Mutating a nanobody against a tail assembly chaperone

Target, a tail assembly chaperone: MADKPNVQLNLANLRKEVKKAEVLKMAVSGSKVITFPDIHAMESTKAEEIFAKLNQNSTNWTFIAKWLSAEDVQLLKAEKLSVIELEIVIKRALGYYEGVYGNAGEDTASAS

Starting binder, a 125-residue nanobody: QVQLQESGGGLVQPGGSLRLSCAASGFMFVYFTMSWVRQAPGEGREWVSYIRAEGDSTYYADSVKGRFTIARDNVKNTLYLLMDSLKSDDTAVYYCARRKTVFRSRSRNEDLYVWGQGTQVTVSS

The two are predicted to dock like this:
């Protein structure tokens, strides 16, 4: 075998260590399905743009438009959700990925 | 710009009660887990309680269970800590804290949080 450079990390091997969540899909009217993309699985600069909307005085629809595909945004708008209903959907979708990727470290850290 | 501003601290006798408030602005408060963290003199920070965006998902440190109640008002963008049966060991600066991202997968590294200025609670006879 040929000699390899003296390196401490191998990106290809690090990529193999990555777990991916099952992508969240939500049934809506007319037997249609909306996909909430996994932000952790996105290219990191795009993920940062999506998270930035939450760190601003953005609207729900500005955030949703950055997160979902244009087709799925239109499907969701067609449901005519109330403010409360839309907040529940967004909370549930964010909470799904928090449950998949979140570890219980904060929940399991020693109380002192 | 994310801002967290605590209030409601003060001097109280053992067995007394206080309600702390944290006014939040500059972010979509409704989607973030919010925490109360306290720091007594000469000690590290202790996570006292947190409340997830889903309002019934709460956590309490063993030291405060049954005595403290965390609550949030998503209309007023305000986080609360209702403290009953206060003890001298509860004397600390109490901070409102928010993780910098909505997703958790990490330690309690202080650099990963946005902090308020703190409010002093003193329990003394």
């Amino acid at each position: 075998m040929a000699d390899k450079p003296n390196v401490q990390l191998n990106l290809a091997n690090l990529r193999k260590e990555v777990k991916k969540a099952e992508v969240l899909k939500m049934a809506v009217s007319g037997s249609k399905v909306i996909t909430f993309p996994d932000i952790h699985a996105m290219e990191s600069t795009k993920a940062e743009e999506i998270f930035a909307k939450l760190n601003q005085n953005s609207t729900n629809w500005t955030f949703i438009a950055k997160w979902l595909s244009a087709e799925d945004v239109q499907l969701l708008k067609a449901e005519k959700l109330s403010v409360i209903e839309l907040e529940i959907v967004i909370k549930r979708a964010l909470g799904y990925y928090e449950g998949v990727y979140g570890n219980a470290g904060e929940d399991t850290a020693s109380a002192s | 710009q994310v801002q967290l501003q605590e209030s409601g601290g003060g001097l109280v006798q053992p067995g007394g009660s206080l309600r702390l408030s944290c006014a939040a602005s500059g972010f979509m408060f409704v989607y973030f887990t919010m925490s109360w963290v306290r720091q007594a003199p000469g000690e590290g920070r202790e996570w006292v309680s947190y409340i997830r965006a889903e309002g019934d998902s709460t956590y309490y440190a063993d030291s405060v269970k049954g005595r403290f109640t965390i609550a949030r008002d998503n209309v007023k963008n305000t986080l609360y800590l209702l403290m009953d049966s206060l003890k001298s060991d509860d004397t600390a600066v109490y901070y409102c804290a928010r993780r910098k991202t909505v997703f958790r997968s990490r330690s309690r590294n202080e650099d990963l949080y946005v902090w308020g200025q703190g409010t002093q609670v003193t329990v003394s006879s």

The site is mostly helical. The target offers a hydrophobic patch around F51, L54 and L94, a polar loop from Q56 to T59, basic K91 and R92, and acidic E87, E98 and E106. The binder approaches with its three binding loops, CDR1, CDR2 and CDR3. Numbering is sequential along each chain and follows no antibody scheme.

All structures and effects on binding here are computed predictions, and none is measured. Each variant mutates the running best, initially the starting binder, and is compared with it. Mutations carry forward only where stated.

1. M to Y at position 28. In CDR1, M28 lies against target L54, S58, T59 and N60, with a backbone hydrogen bond to L54. Which way does predicted affinity shift? Result: Sharply downward. The variant has no reliable modelled pose, so its contacts cannot be read. A rigid aromatic ring may be too bulky beside this target loop.

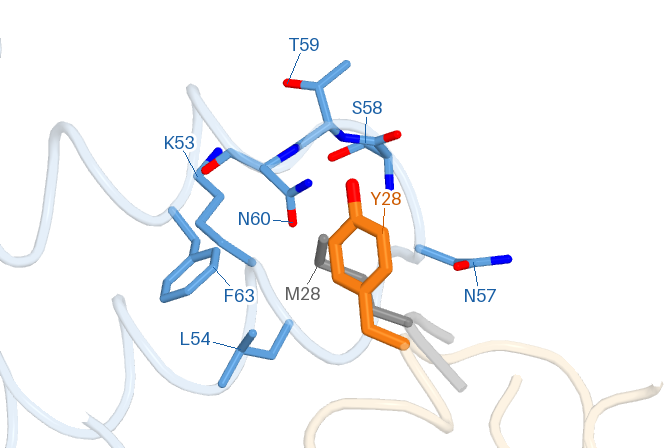
M to Y at position 28, with the old side chain gray, the new one orange, and target residues including L54, S58, T59 and N60 blue. Only one of the repeated predictions is pictured each time, with dashes for its possible hydrogen bonds; the text goes by what most predictions agree on, which may be fewer bonds.

2. V to K at position 30 and F to H at position 103. V30 in CDR1 grazes target E87 and K91, while F103 in CDR3 rests against target I39, H40, F51 and Y97. Is predicted binding worse or better? Result: Worse. The pose shifts, and K30 forms a salt bridge with target E87, but H103 only brushes target H40. Lost hydrophobic packing may outweigh the new charge pair, although neither mutation is tested alone.

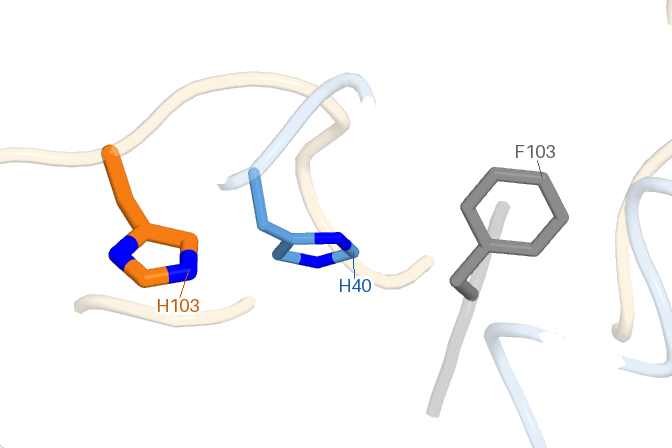
F to H at position 103 beside target H40, with the old binder overlaid on the new pose.

3. K to R at position 100. K100 in CDR3 only just reaches target N55. Is this variant predicted to be the better binder? Result: No, predicted comparable. Arginine makes the same marginal contact, so exchanging one positive side chain for another probably matters little here.

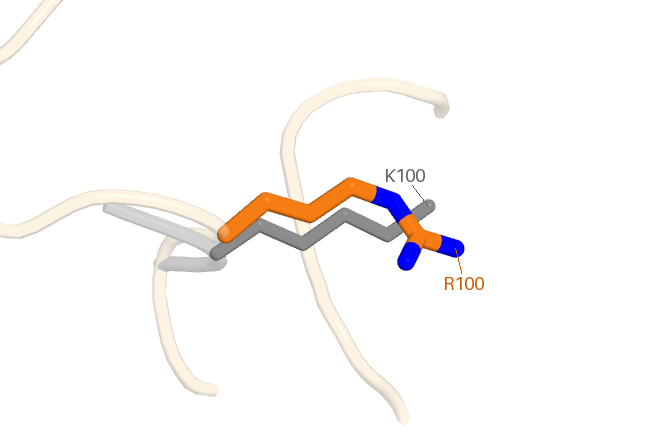
K to R at position 100, with no target residue near enough to draw.

4. R to H at position 52. R52 in CDR2 forms a salt bridge with target D107. In which direction is affinity expected to move? Result: Downward; predicted affinity drops. H52 loses the bridge and merely skims target E98. Shorter and mostly uncharged, histidine is probably a poorer partner for these acidic residues.

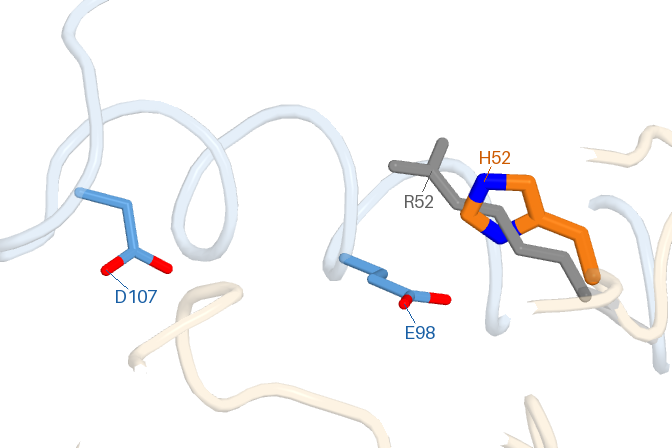
R to H at position 52, with target E98 and D107.

5. R to K at position 106. Binder R106, in CDR3, makes a salt bridge with target E106. Does modelled binding get worse or better? Result: Neither; it is about unchanged. Lysine still touches that glutamate without the bridge, which suggests this particular charge pair is dispensable.

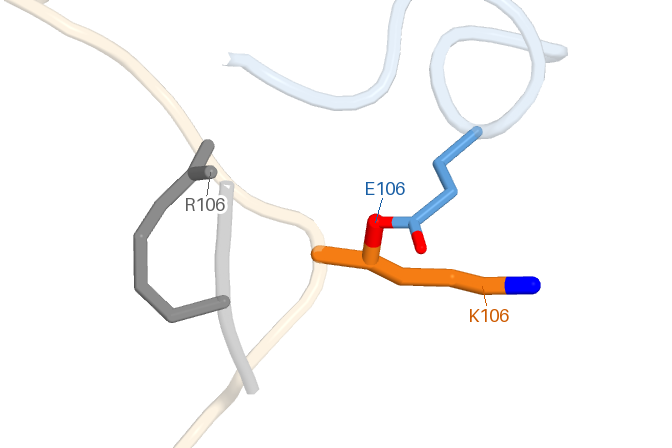
R to K at position 106 beside target E106, with the old binder overlaid on the new pose.

6. F to V at position 27. F27 in CDR1 leans on target N55, and its backbone hydrogen-bonds to target N57. Does the prediction favor this variant? Result: No, predicted far worse. V27 hardly reaches target S58, the pose shifts, and binder M28 loses its backbone bond to target L54. The large ring probably helps hold CDR1 in register with the target.

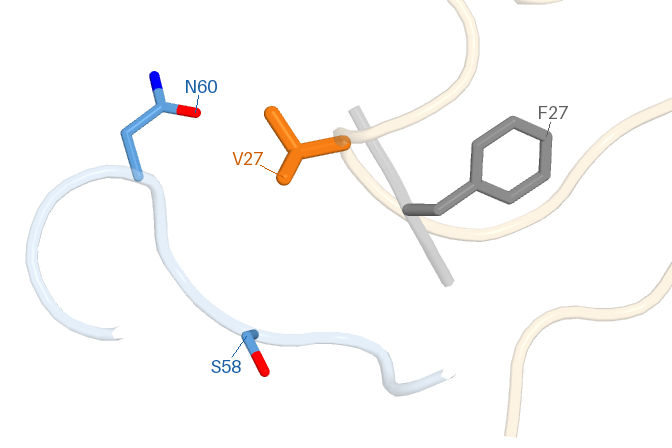
F to V at position 27 near target S58 and N60, with the old binder overlaid on the new pose.

7. A to G at position 53 and E to D at position 54. In CDR2, A53 grazes target K91, while E54 lies along it and forms a salt bridge with target R92. Which way does computed affinity go? Result: Downward. Both new residues only brush target K91, and the bridge disappears. Aspartate may be too short to reach, though glycine could also loosen the loop.

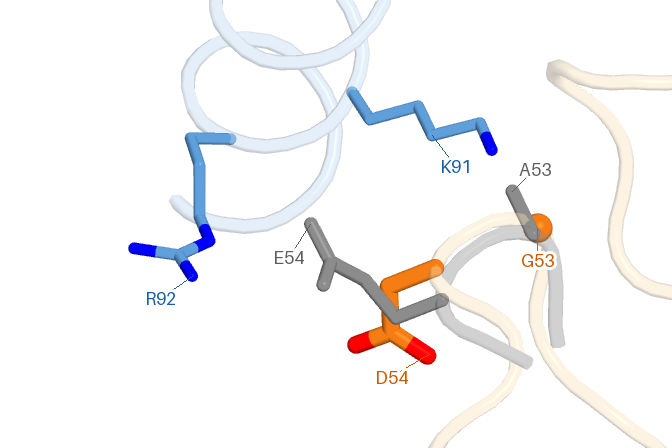
A to G at position 53 and E to D at position 54, with target K91 and R92.

8. T to S at position 101. T101 in CDR3 has no consistent target contact. Is binding expected to be worse or better? Result: Neither; the prediction is about the same. Serine makes no lasting contact either, so the missing methyl group probably contributes little in this pose.

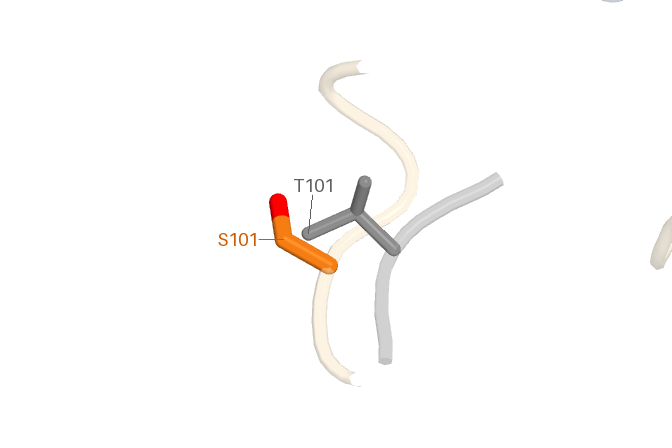
T to S at position 101, with no target residue near enough to draw.

9. F to T at position 32. F32 in CDR1 sits against target L54. Is this variant predicted to bind better? Result: No, predicted comparable. T32 loses the contact, but in a shifted pose binder T101 meets target F51 and binder R52 hydrogen-bonds to the backbone of target G95. These gains may offset the missing ring.

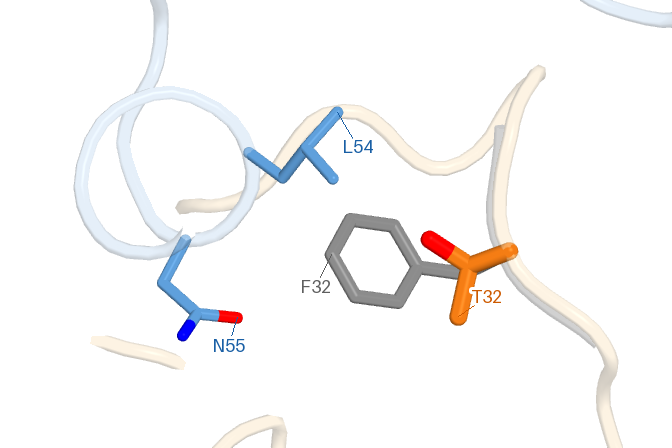
F to T at position 32, with target L54 and N55.

10. M to N at position 28. M28 spans target L54 and S58 through N60. In which direction does predicted affinity shift? Result: Downward. N28 keeps the backbone bond to target L54 and adds hydrogen bonds to target N57 and the S58 backbone. However, the pose shifts, parting binder V102 from target L54 and binder F103 from target F51. The new polar bonds may come at the expense of hydrophobic packing.

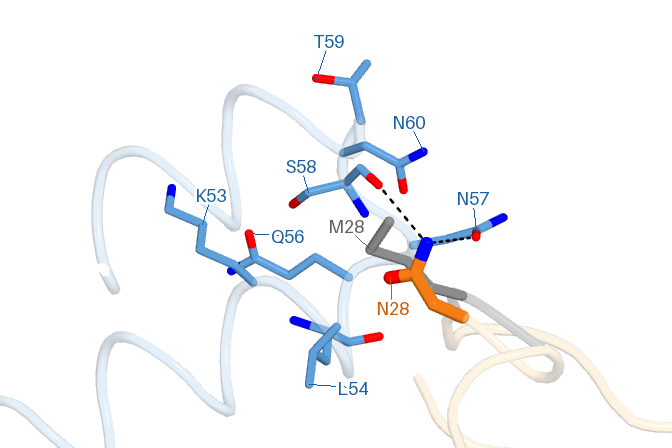
M to N at position 28, with target residues including L54, N57 and S58.

11. M to L at position 28. Again, M28 contacts target L54, S58, T59 and N60. Is computed binding worse or better? Result: Worse. Leucine retains the packing and backbone bond at target L54 but loses the other three contacts. Although it is hydrophobic too, its branched shape may fit this space less well than flexible methionine.

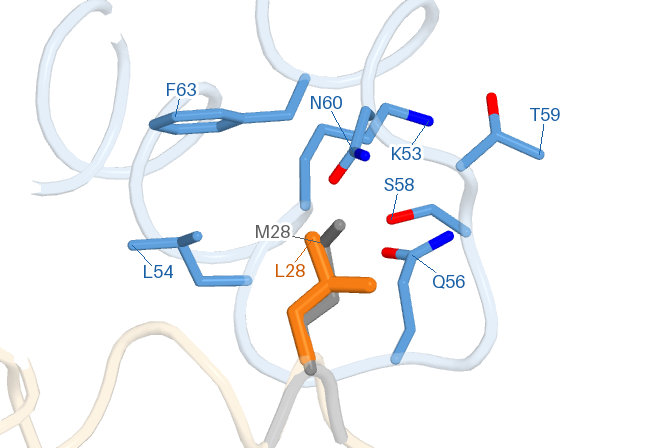
M to L at position 28, with target residues including L54, S58, T59 and N60.

12. V to I at position 30 and R to P at position 99. V30 lightly touches target E87 and K91, and R99 in CDR3 forms a salt bridge with target E106. Is this variant predicted to be the better binder? Result: Yes, predicted better, and both mutations enter the running best. I30 settles against target E87 and K91, while P99 has no stable target contact. The extra carbon may improve packing and proline may stiffen CDR3, but their effects cannot be separated.

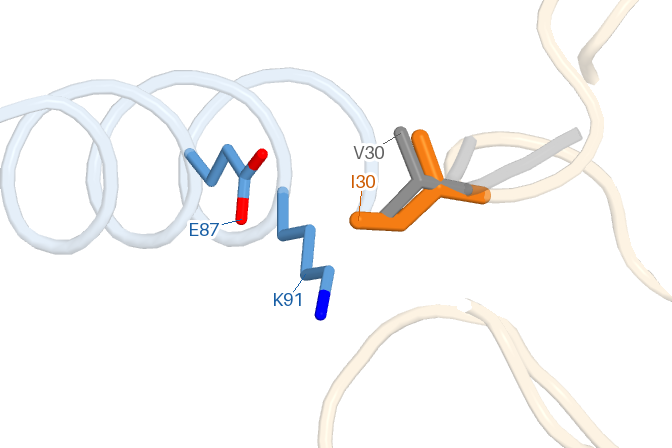
V to I at position 30, with target E87 and K91.

13. F to L at position 103. In the running best, F103 nestles among target H40, F51, L94, Y97 and E98. Which way is affinity expected to move? Result: Upward; predicted affinity rises, and L103 carries forward. Leucine keeps all five contacts, binder L103 and R106 gain backbone hydrogen bonds with target G102, and binder S105 meets target E98. A smaller side chain that remains hydrophobic may let CDR3 sit closer.

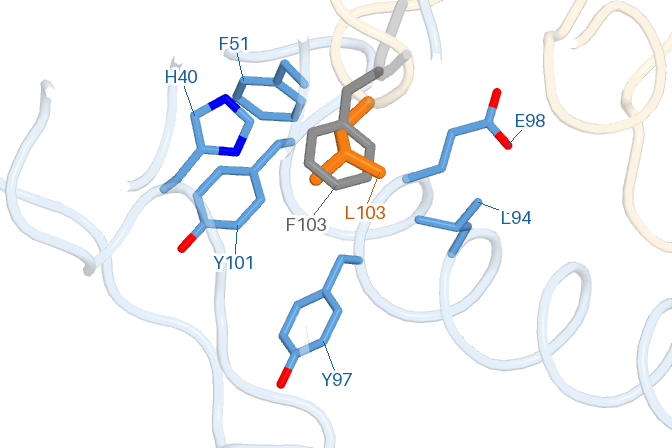
F to L at position 103, with target residues including H40, F51, L94, Y97 and E98.

14. T to D at position 101. T101 now rests on target F51. Is modelled binding worse or better? Result: Better, and D101 joins the running best. Aspartate keeps that contact and adds a hydrogen bond to target H40, which binder R104 now touches too. The carboxylate probably gives the histidine a partner that threonine and serine, in their modelled poses, do not.

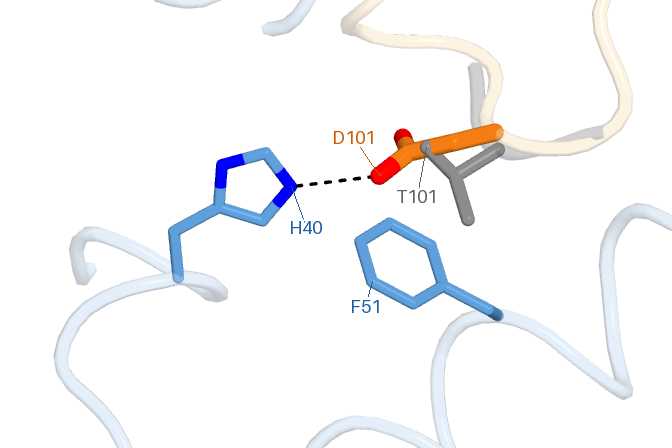
T to D at position 101, with target H40 and F51.

15. D to H at position 101 and V to W at position 102. D101 hydrogen-bonds to target H40 and touches target F51, while V102 lies against target F51 and L54. Does the prediction favor this variant? Result: No, predicted far worse. H101 loses the hydrogen bond, and W102 reaches target L94 while binder L103 loses contact with it. The missing bond, crowding by tryptophan, or both may be responsible.

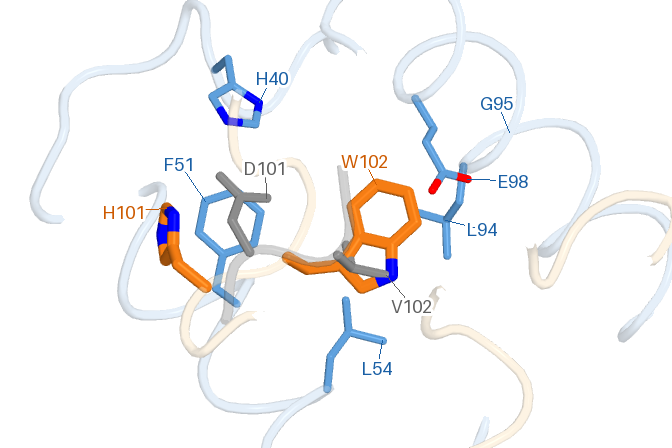
D to H at position 101 and V to W at position 102, with target residues including H40, F51, L54 and L94.

16. E to Q at position 54 and R to H at position 104. E54 contacts target K91, R92 and G95, with a salt bridge to R92, while R104 in CDR3 leans on target H40 and Y101. Which way does computed affinity shift? Result: Downward. Q54 touches target R92 without the bridge, and H104 only skims target Y101 and G102. Lost charge at position 54 or lost reach at position 104 could each explain the drop.

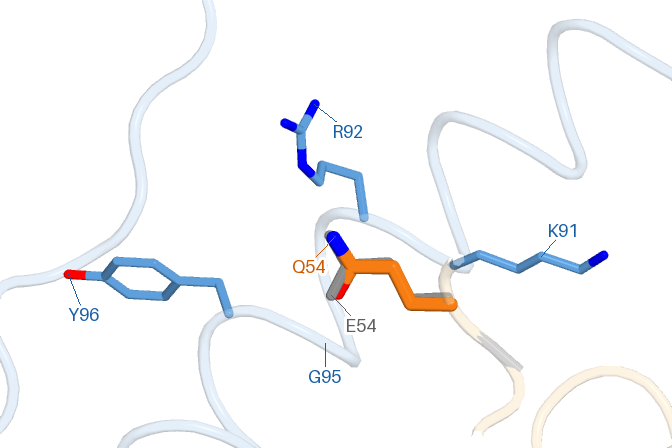
E to Q at position 54, with target K91, R92, G95 and Y96.

17. Y to F at position 31 and T to N at position 33. In CDR1, Y31 hydrogen-bonds to target N60 and fits against target I90, K91 and L94, while T33 hydrogen-bonds to target E98. Is predicted binding worse or better? Result: Much worse. F31 preserves the ring's packing but lacks the bonding hydroxyl, and N33 scarcely reaches target E98. Binder R52 and E54 also lose contact with target G95. One or both hydroxyl groups probably help position the binder.

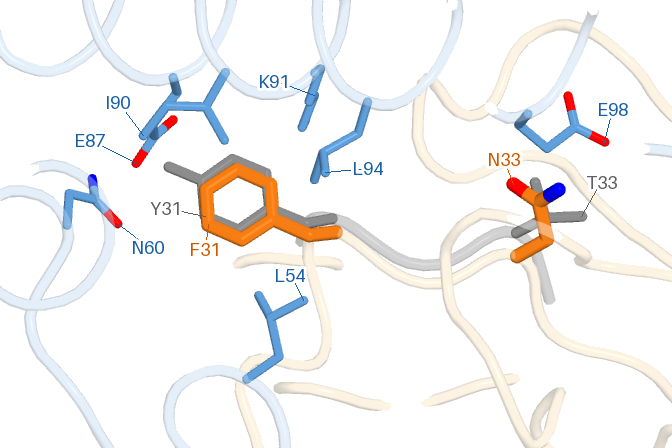
Y to F at position 31 and T to N at position 33, with target residues including N60, I90, K91, L94 and E98.

18. M to S at position 28 and R to Q at position 98. M28 covers target L54 and S58 through N60, and binder R98 in CDR3 hydrogen-bonds to target N55. Is this variant predicted to bind better? Result: No, predicted comparable. S28 packs less widely but keeps the backbone bond to target L54 and adds a second hydrogen bond to that backbone. Q98 still bonds to target N55, now joined by the backbone of binder K100. These additions may compensate for the lost packing, though neither mutation is tested alone.

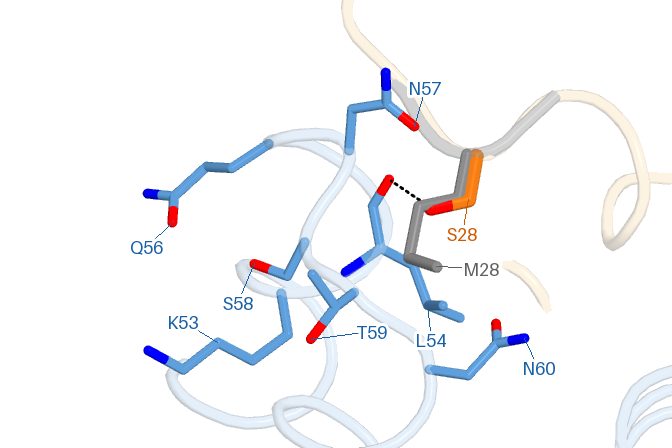
M to S at position 28, with target residues including L54, S58, T59 and N60.

19. R to K at position 106. Binder R106 now forms salt bridges with target E98 and E106 and hydrogen-bonds to the backbones of target E98 and G102. In which direction does predicted affinity move? Result: Neither direction; it is about unchanged. Lysine loses both bridges but keeps the backbone bond to target G102 and lies against target G102 and N103. The contacts do not fully explain why the losses cost so little.

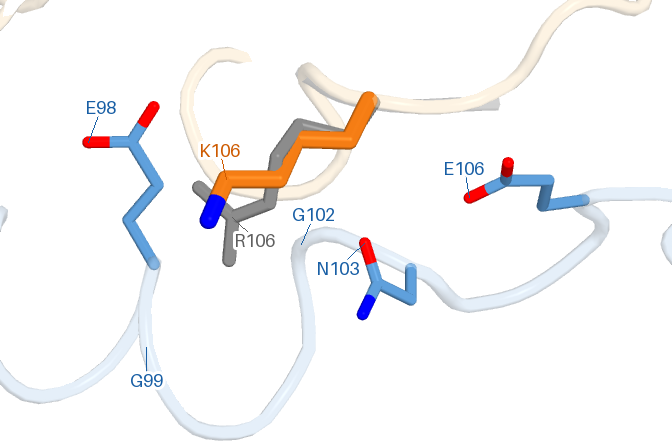
R to K at position 106, with target residues including E98, G102, N103 and E106.

The overall best is variant 14, which has a confidently modelled interface and is predicted to bind far better than the starting binder. It carries V to I at position 30, R to P at position 99, T to D at position 101 and F to L at position 103.

Final binder: QVQLQESGGGLVQPGGSLRLSCAASGFMFIYFTMSWVRQAPGEGREWVSYIRAEGDSTYYADSVKGRFTIARDNVKNTLYLLMDSLKSDDTAVYYCARPKDVLRSRSRNEDLYVWGQGTQVTVSS

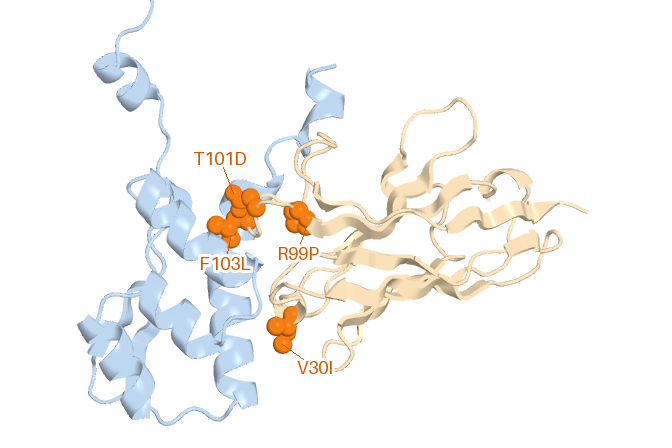
The whole final complex, with the target pale blue, the binder pale orange, and side chains that differ from the start as orange spheres.

In CDR1, the predictions favor a large ring at position 27 against target N55 and a backbone bond from position 28 to target L54. Methionine suits position 28, and serine is tolerated alongside binder Q98. They also favor keeping the hydroxyl-bearing pair Y31 and T33, which bond to target N60 and E98. Binder I30 is favored together with P99 in CDR3.

In CDR2, the predictions favor long, charged side chains: arginine at position 52 facing the target's acidic residues, and probably glutamate at position 54 facing target R92. In CDR3, they favor aspartate at position 101 beside target H40, with moderately sized hydrophobic residues, V102 and L103, over the patch around target F51. Positions 100 and 106 accept either lysine or arginine.

The predictions argue against valine at position 27, against tyrosine, leucine or asparagine at position 28, and against histidine at position 52. On the less certain evidence of paired mutations, they also discourage shortening or neutralizing binder E54, placing tryptophan at position 102, and putting histidine at position 101, 103 or 104.